# Mutating a minibinder against a flavin reductase family protein

An arginine on a target loop reaches toward the binder, meeting both acidic side chains and backbone atoms. It belongs to a flavin reductase family protein from Actinomycetota, and the binder is an 85-residue minibinder. Structures and outcomes here are computed, not measured, with each mutation's effect inferred from a predicted interface.

Target sequence: MKTRRNPSTLFLPKPVALISSAHAGRVNVMTAAWVNVVCMEPPQVAVAVRESRLTHEIIQASGEFVVNVPSHDLWRAVDMCGMVSGRDQDKFALAGLTRERAAEVAAPMVAECPLNIECRVSASLPLGSHTLFVGMVLAVHLEEDCMGEKGSIKVESFRPYVLNHREYWSMGRRLGSFGETAAELEVIP

Starting binder: MPDYEELKEKLEEYLEDEDFADELFKEAKKEANKTKNREIKRLLVLIARYLGDSHGYGMEADGPLDAETLREIVNEAIEEIEEEM

Co-folded model of the target and the binder:
Amino acid sequence: MKTRRNPSTLFLPKPVALISSAHAGRVNVMTAAWVNVVCMEPPQVAVAVRESRLTHEIIQASGEFVVNVPSHDLWRAVDMCGMVSGRDQDKFALAGLTRERAAEVAAPMVAECPLNIECRVSASLPLGSHTLFVGMVLAVHLEEDCMGEKGSIKVESFRPYVLNHREYWSMGRRLGSFGETAAELEVIP
Amino acid sequence: MPDYEELKEKLEEYLEDEDFADELFKEAKKEANKTKNREIKRLLVLIARYLGDSHGYGMEADGPLDAETLREIVNEAIEEIEEEM
């Protein structure tokens, strides 16, 4: 039996990432759970950012950002980055994070994140409290330890994690592969 | 020393009418600095950072919390405070 709820943003599971940005000597990093790939051709990601955030101001001005995807070992630094405004503190120093120069954008990469995605804003959609920034992917950087044979991704080396409601959760056990059930289908002309 | 009676009243007022957000923000921020209970402090910091956006005290996390999860945190804070009283 299901219970009807008021409209809300309830969604499980959510990714979690650090969004970095820079403009005119200002650098910031924020925590985002409303972030994902949204287009294949061309490759694009999107992130929703509240209009009051320093990151919103910086991305509006620069047209650039980096999506930094953390391993589960970094969960405390990610949590810390979300707790305070970059208007008040140097959040890289606060969270013990290292800036790394990006290849295509002025925004820094977070060196401790095994995946960095450099983005240039291709569309900006005001939704109400948040702006949806859609970013054209200019470059993808993946930690070499996460690369397997024939270019595969070693998920256990990446150690991804999720935000389940209000809790950070590491991976459970592997259940199977996408398309595992394809052999069970009858081929229909 | 924390004033848990006043804090509880502000938490309860907010649940009944979200127009009390500013009063709750101020009380949560104040009492977070006074309490020795880690769980109460954690909950109050989250409340203050969520509601503090219009006061330049906001968090920089989009997606971890929303209005419904804030209400959950407020209810949890009431429960934890009641255990201390």

That arginine is target R53. The binder loop between helices 3 and 4 runs past it and along target residues 30 to 33. Binder helix 3 lies beside target M83, while helix 4 faces target R166. Each design is made from and compared with the reference, the best design so far.

Design 1. M59A+A61F+D62V is a poorer predicted binder, so the starting design remains the reference. In that reference, the backbones of binder M59 and A61 hydrogen-bond to target R53, while binder D62 forms a salt bridge with R53 and a hydrogen bond with target H130. The mutant cannot be placed reliably, so its contacts are unknown. Losing the carboxylate is a plausible cost, but the mutations cannot be judged separately.

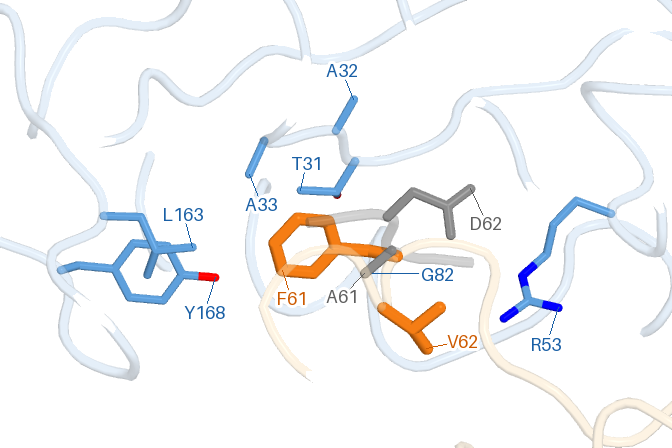
D62V and A61F near target T31, R53 and G82, with old side chains in gray, new ones in orange and target residues in blue. In every panel, a dashed line is a polar contact in that particular model; some don't hold up in repeat predictions, and the text doesn't count them.

Design 2. With P64F the modelled interface improves, and this design becomes the reference. Proline at this loop position touches target A33 and L163. Phenylalanine keeps those partners and also reaches target T31, A32 and Y168, while the backbone of binder G63 gains a hydrogen bond to target K14. The aromatic ring probably fills this largely nonpolar patch more completely.

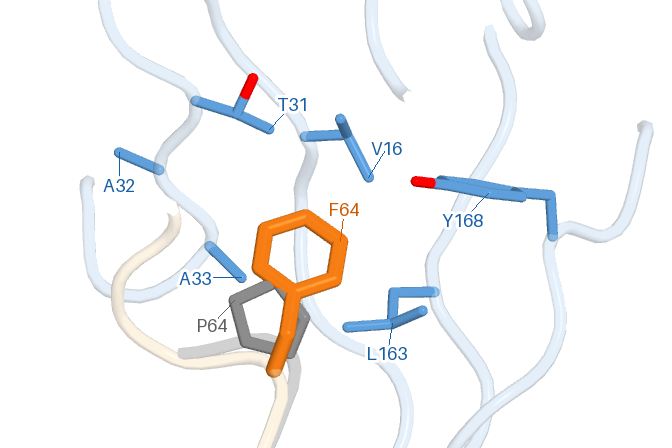
P64F with target T31, A32, A33, L163 and Y168.

Design 3. E60L is predicted to destabilize the complex greatly and is dropped. The loop glutamate makes a salt bridge with target K91 and hydrogen bonds to target N28 and the L54 backbone. Leucine rests against target R53, V84 and S85 but loses those bonds, along with a backbone bond to target T31. Nonpolar contact seems a poor substitute in this polar spot.

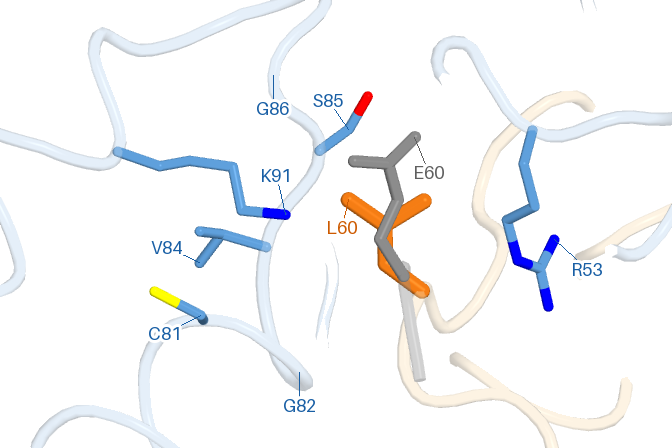
E60L with target R53, G82, V84, S85 and K91.

Design 4. The predicted effect of E72A is negative, and the reference stands. From helix 4, the glutamate hydrogen-bonds to target H165 and pairs with the charge of target R166. Alanine makes no lasting contact, presumably because it is too short and has no polar group to offer.

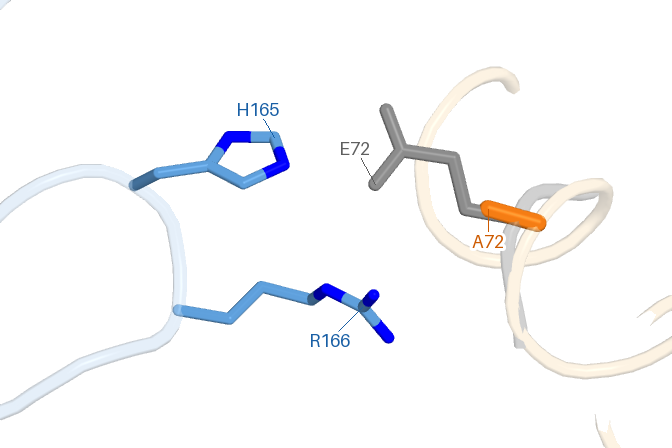
E72A with target H165 and R166.

Design 5. T69D leaves the modelled interface about as good as before and is not kept. Threonine on helix 4 already lies against target R166. Aspartate adds a salt bridge to it, and binder L65 now touches it too. With binder E72 and E76 already engaging that arginine, another acid may add little.

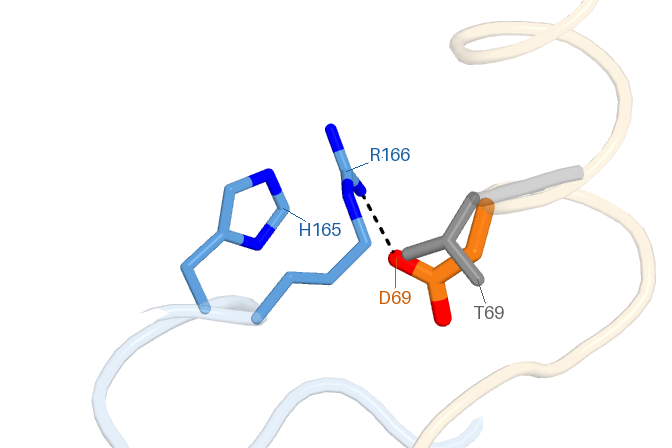
T69D with target H165 and R166.

Design 6. L46M+R49Y+D66N is predicted to be very harmful and is discarded. On helix 3, methionine loses the contact that L46 has with target M83, and tyrosine only grazes M83 where R49 hydrogen-bonds to its backbone. In the binder loop, N66 still bonds to target T9, though no longer to its backbone. Any of these losses could contribute.

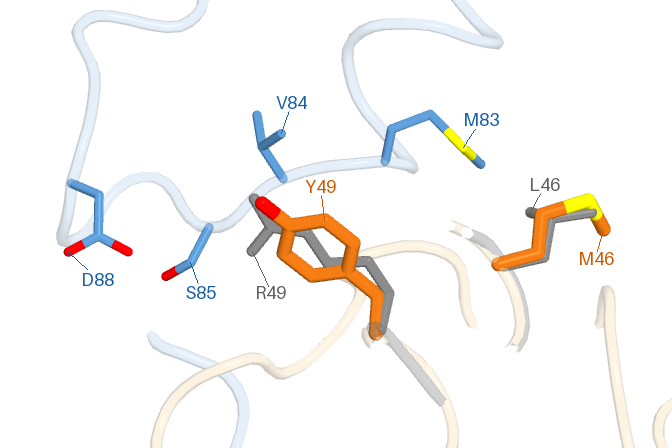
R49Y and L46M with target M83, V84, S85 and D88.

Design 7. Under R49K+A61L+F64L the modelled interface deteriorates sharply, so the reference is unchanged. Binder K49 preserves the bond to the target M83 backbone. Binder L61 gains contact with target T31 but loses its backbone bond to target R53, and binder L64 retains only target L163 from the patch that phenylalanine covers. The contacts point toward the loop mutations without separating them.

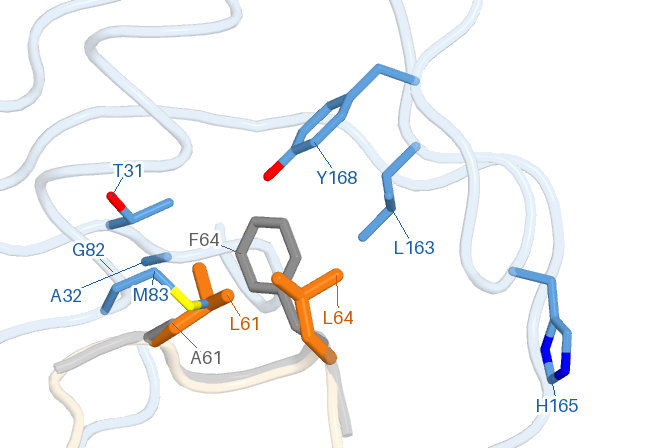
F64L and A61L with target T31, G82, L163 and Y168.

Design 8. E60D is a better predicted binder and takes over as the reference. Aspartate keeps the salt bridge to target K91, the hydrogen bond to target N28 and the backbone bonds to target T31 and G82. It gives up target R53, L54 and S85 and touches target M30 instead. The shorter acid may hold the same key partners with less flexibility to lose on binding.

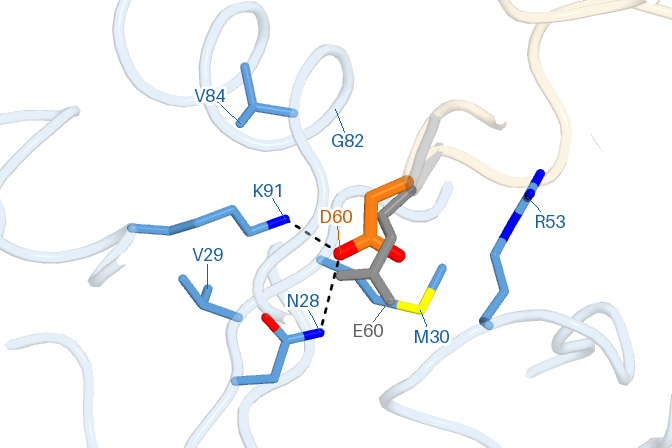
E60D with target N28, M30, R53, G82 and K91.

Design 9. R49K alone is predicted to be harmless but brings no gain, and it is not adopted. In the current reference, the arginine only brushes target M83, whereas lysine lies against it and hydrogen-bonds to its backbone. The closer contact does not translate into a better outcome.

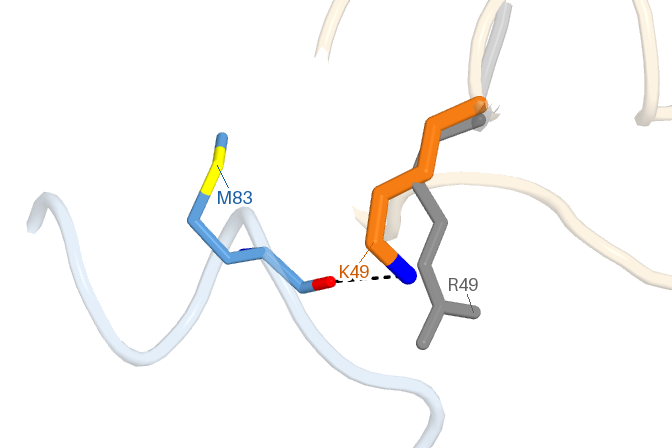
R49K with target M83.

Design 10. V45I+R49K+T69D is predicted to stabilize the complex, and all three mutations enter the reference. On helix 3, I45 comes just within reach of target M83, where valine has no lasting contact, and K49 bonds to the M83 backbone. On helix 4, D69 forms a salt bridge with target R166 and E72 gains one with target R5. R49K and T69D are each neutral alone and V45I is never tested singly, so the gain belongs to the set, perhaps as a sum of small effects.

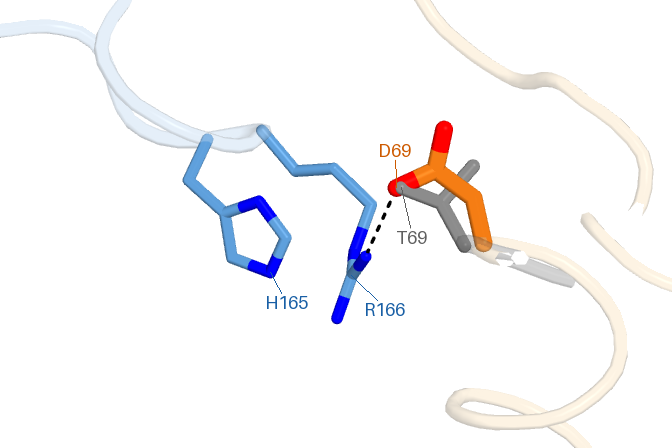
T69D with target H165 and R166.

Design 11. A61H has a strongly negative predicted effect and is rejected. Histidine keeps alanine's contact with target G82 and its backbone bond to target R53, and adds contact with target T31. Next door, however, binder D62 no longer rests against R53. A bulky residue may crowd the loop, although these modest shifts do not fully explain so large a drop.

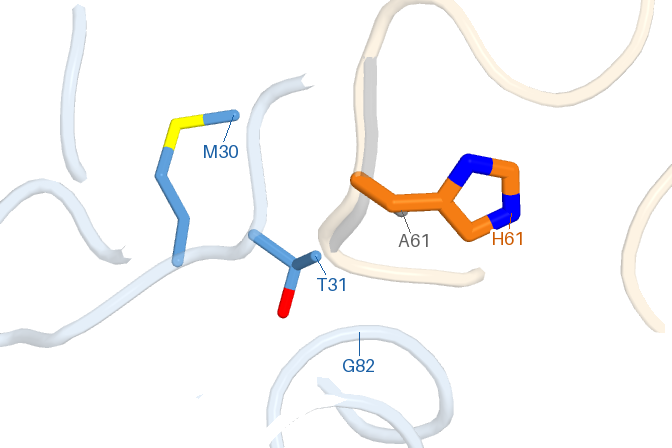
A61H with target M30, T31 and G82.

Design 12. The predicted effect of E72Q is neutral, and the reference keeps its glutamate. Glutamine trades the salt bridges to target R5 and R166 and the bond to target H165 for a hydrogen bond to R166. Set beside E72A, this suggests that polar reach matters more here than a full negative charge.

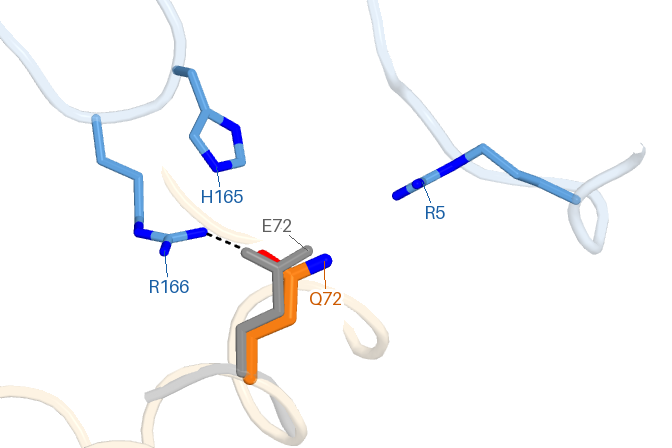
E72Q with target R5, H165 and R166.

Design 13. D60G+A61L+F64W gives a much poorer predicted binder and is set aside. Glycine loses the aspartate's bonds to target N28, T31, G82 and K91, and leucine loses the backbone bond to target R53. Tryptophan leaves target A33 and Y168 for G82 and M83. Binder D62 also loses its backbone pairing with target T31 and A33, suggesting that the mutations together unseat the loop.

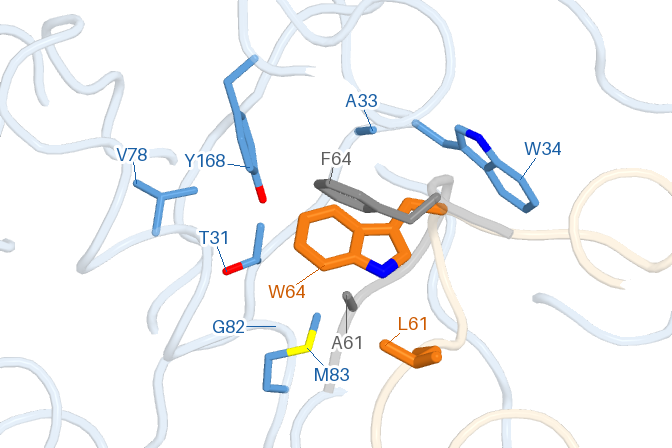
F64W and A61L with target T31, A33, G82, M83 and Y168.

Design 14. G58Q is predicted to be neither helpful nor harmful, so glycine stays. That loop residue only skims target M83, while glutamine hydrogen-bonds to target R53. The new bond may simply offset the cost of ordering a flexible side chain.

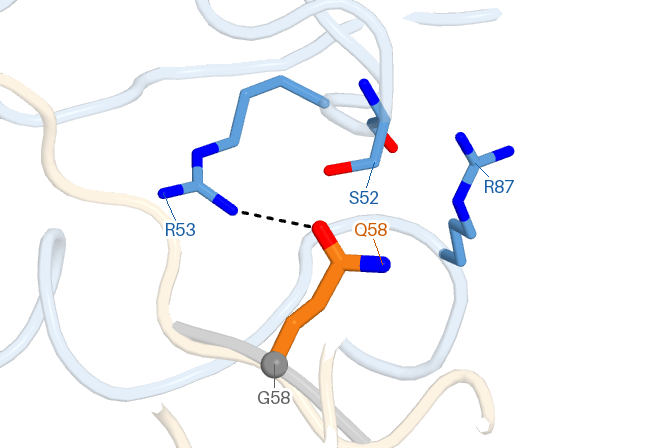
G58Q with target S52, R53 and R87.

Design 15. With D62W the modelled interface deteriorates severely, and the mutation is dropped. Aspartate nestles among target M30, V49, R50, R53 and H130, balancing the charge of R53 and pairing its backbone with target T31 and A33. Tryptophan keeps only a glancing contact with R53, and binder D53, D60 and A61 lose hydrogen bonds as well. The pocket appears to suit a small acid and to exclude a large ring.

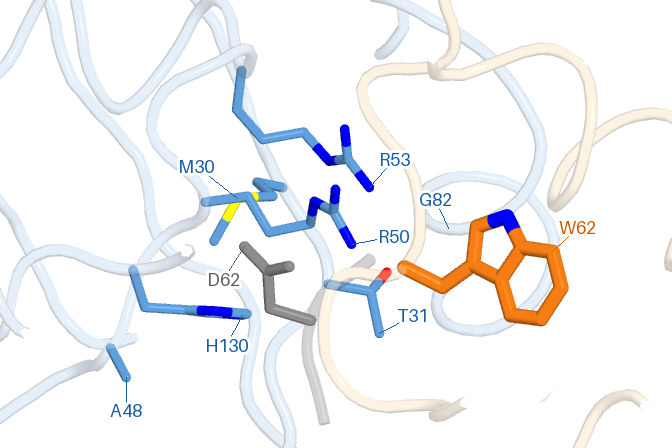
D62W with target M30, T31, R50, R53 and H130.

Design 16. I45T is an equally good predicted binder, and the reference holds. Both side chains make only marginal contact with target M83, which may be why this helix 3 position accepts a smaller, more polar residue.

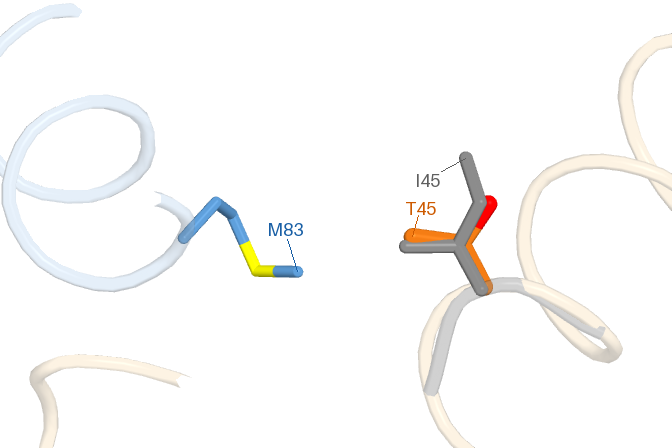
I45T with target M83.

Design 17. K49I is predicted to destabilize the complex strongly and is not carried forward. Isoleucine touches target M83 but cannot donate lysine's hydrogen bond to its backbone. Since arginine and lysine perform alike, the position seems to prefer a long, positively charged side chain.

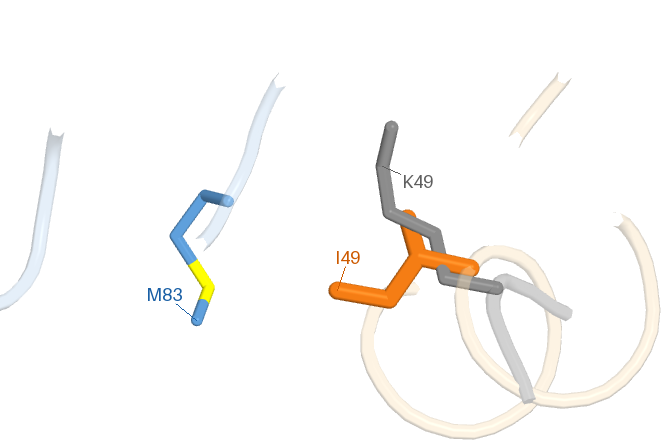
K49I with target M83.

Design 18. M59E+E72K+I73M is predicted to be highly harmful, leaving the reference in place. Binder E59 gains a salt bridge with target R53, but binder D53 loses its own with target R50. On helix 4, K72 puts a positive charge beside target R166, and M73 loses isoleucine's contact with that arginine. Charge repulsion is a likely contributor, though no mutation is isolated.

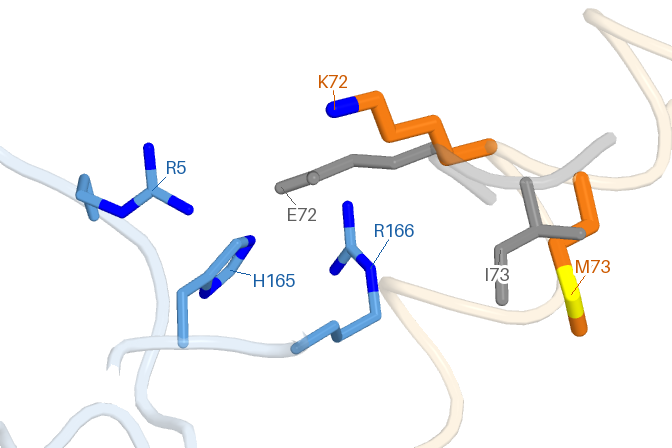
E72K and I73M with target R5, H165 and R166.

The best design overall is design 10, which carries V45I+R49K+E60D+P64F+T69D and is a far better predicted binder than the start, with a confidently modelled interface.

Final binder: MPDYEELKEKLEEYLEDEDFADELFKEAKKEANKTKNREIKRLLILIAKYLGDSHGYGMDADGFLDAEDLREIVNEAIEEIEEEM

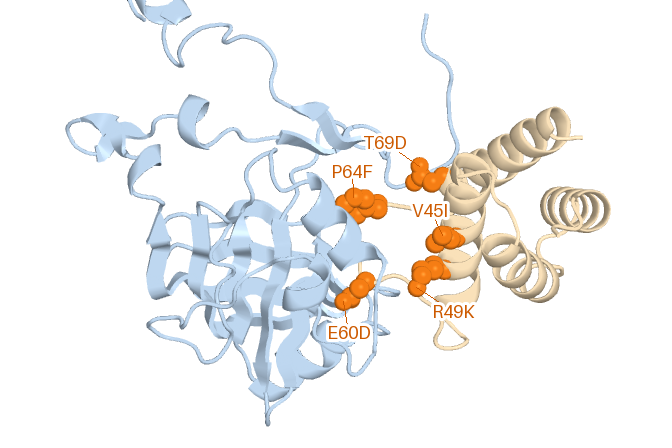
The whole final complex, with the target in pale blue, the binder in pale orange and side chains that differ from the start as orange spheres.

The predictions favor a binder whose loop carries the interface from positions 60 to 64. They favor aspartate at 60 for target N28 and K91, a small alanine at 61 beside target G82, aspartate at 62 for target R53 and H130, and phenylalanine at 64 against target A33, L163 and Y168. This arrangement keeps the loop backbone bonded to the target's own.

The helices support that loop. On helix 3, the modelled complex places L46 against target M83 and D53 by target R50 and R53, and favors lysine or arginine at 49. On helix 4, it favors an acidic or polar face toward target R166, with glutamate or glutamine at 72. Binder positions 45, 58 and 69 tolerate the single changes tried. The predictions argue against nonpolar replacements at 49 and 60, bulk at 61 and 62, and alanine or, less certainly, a positive charge at 72.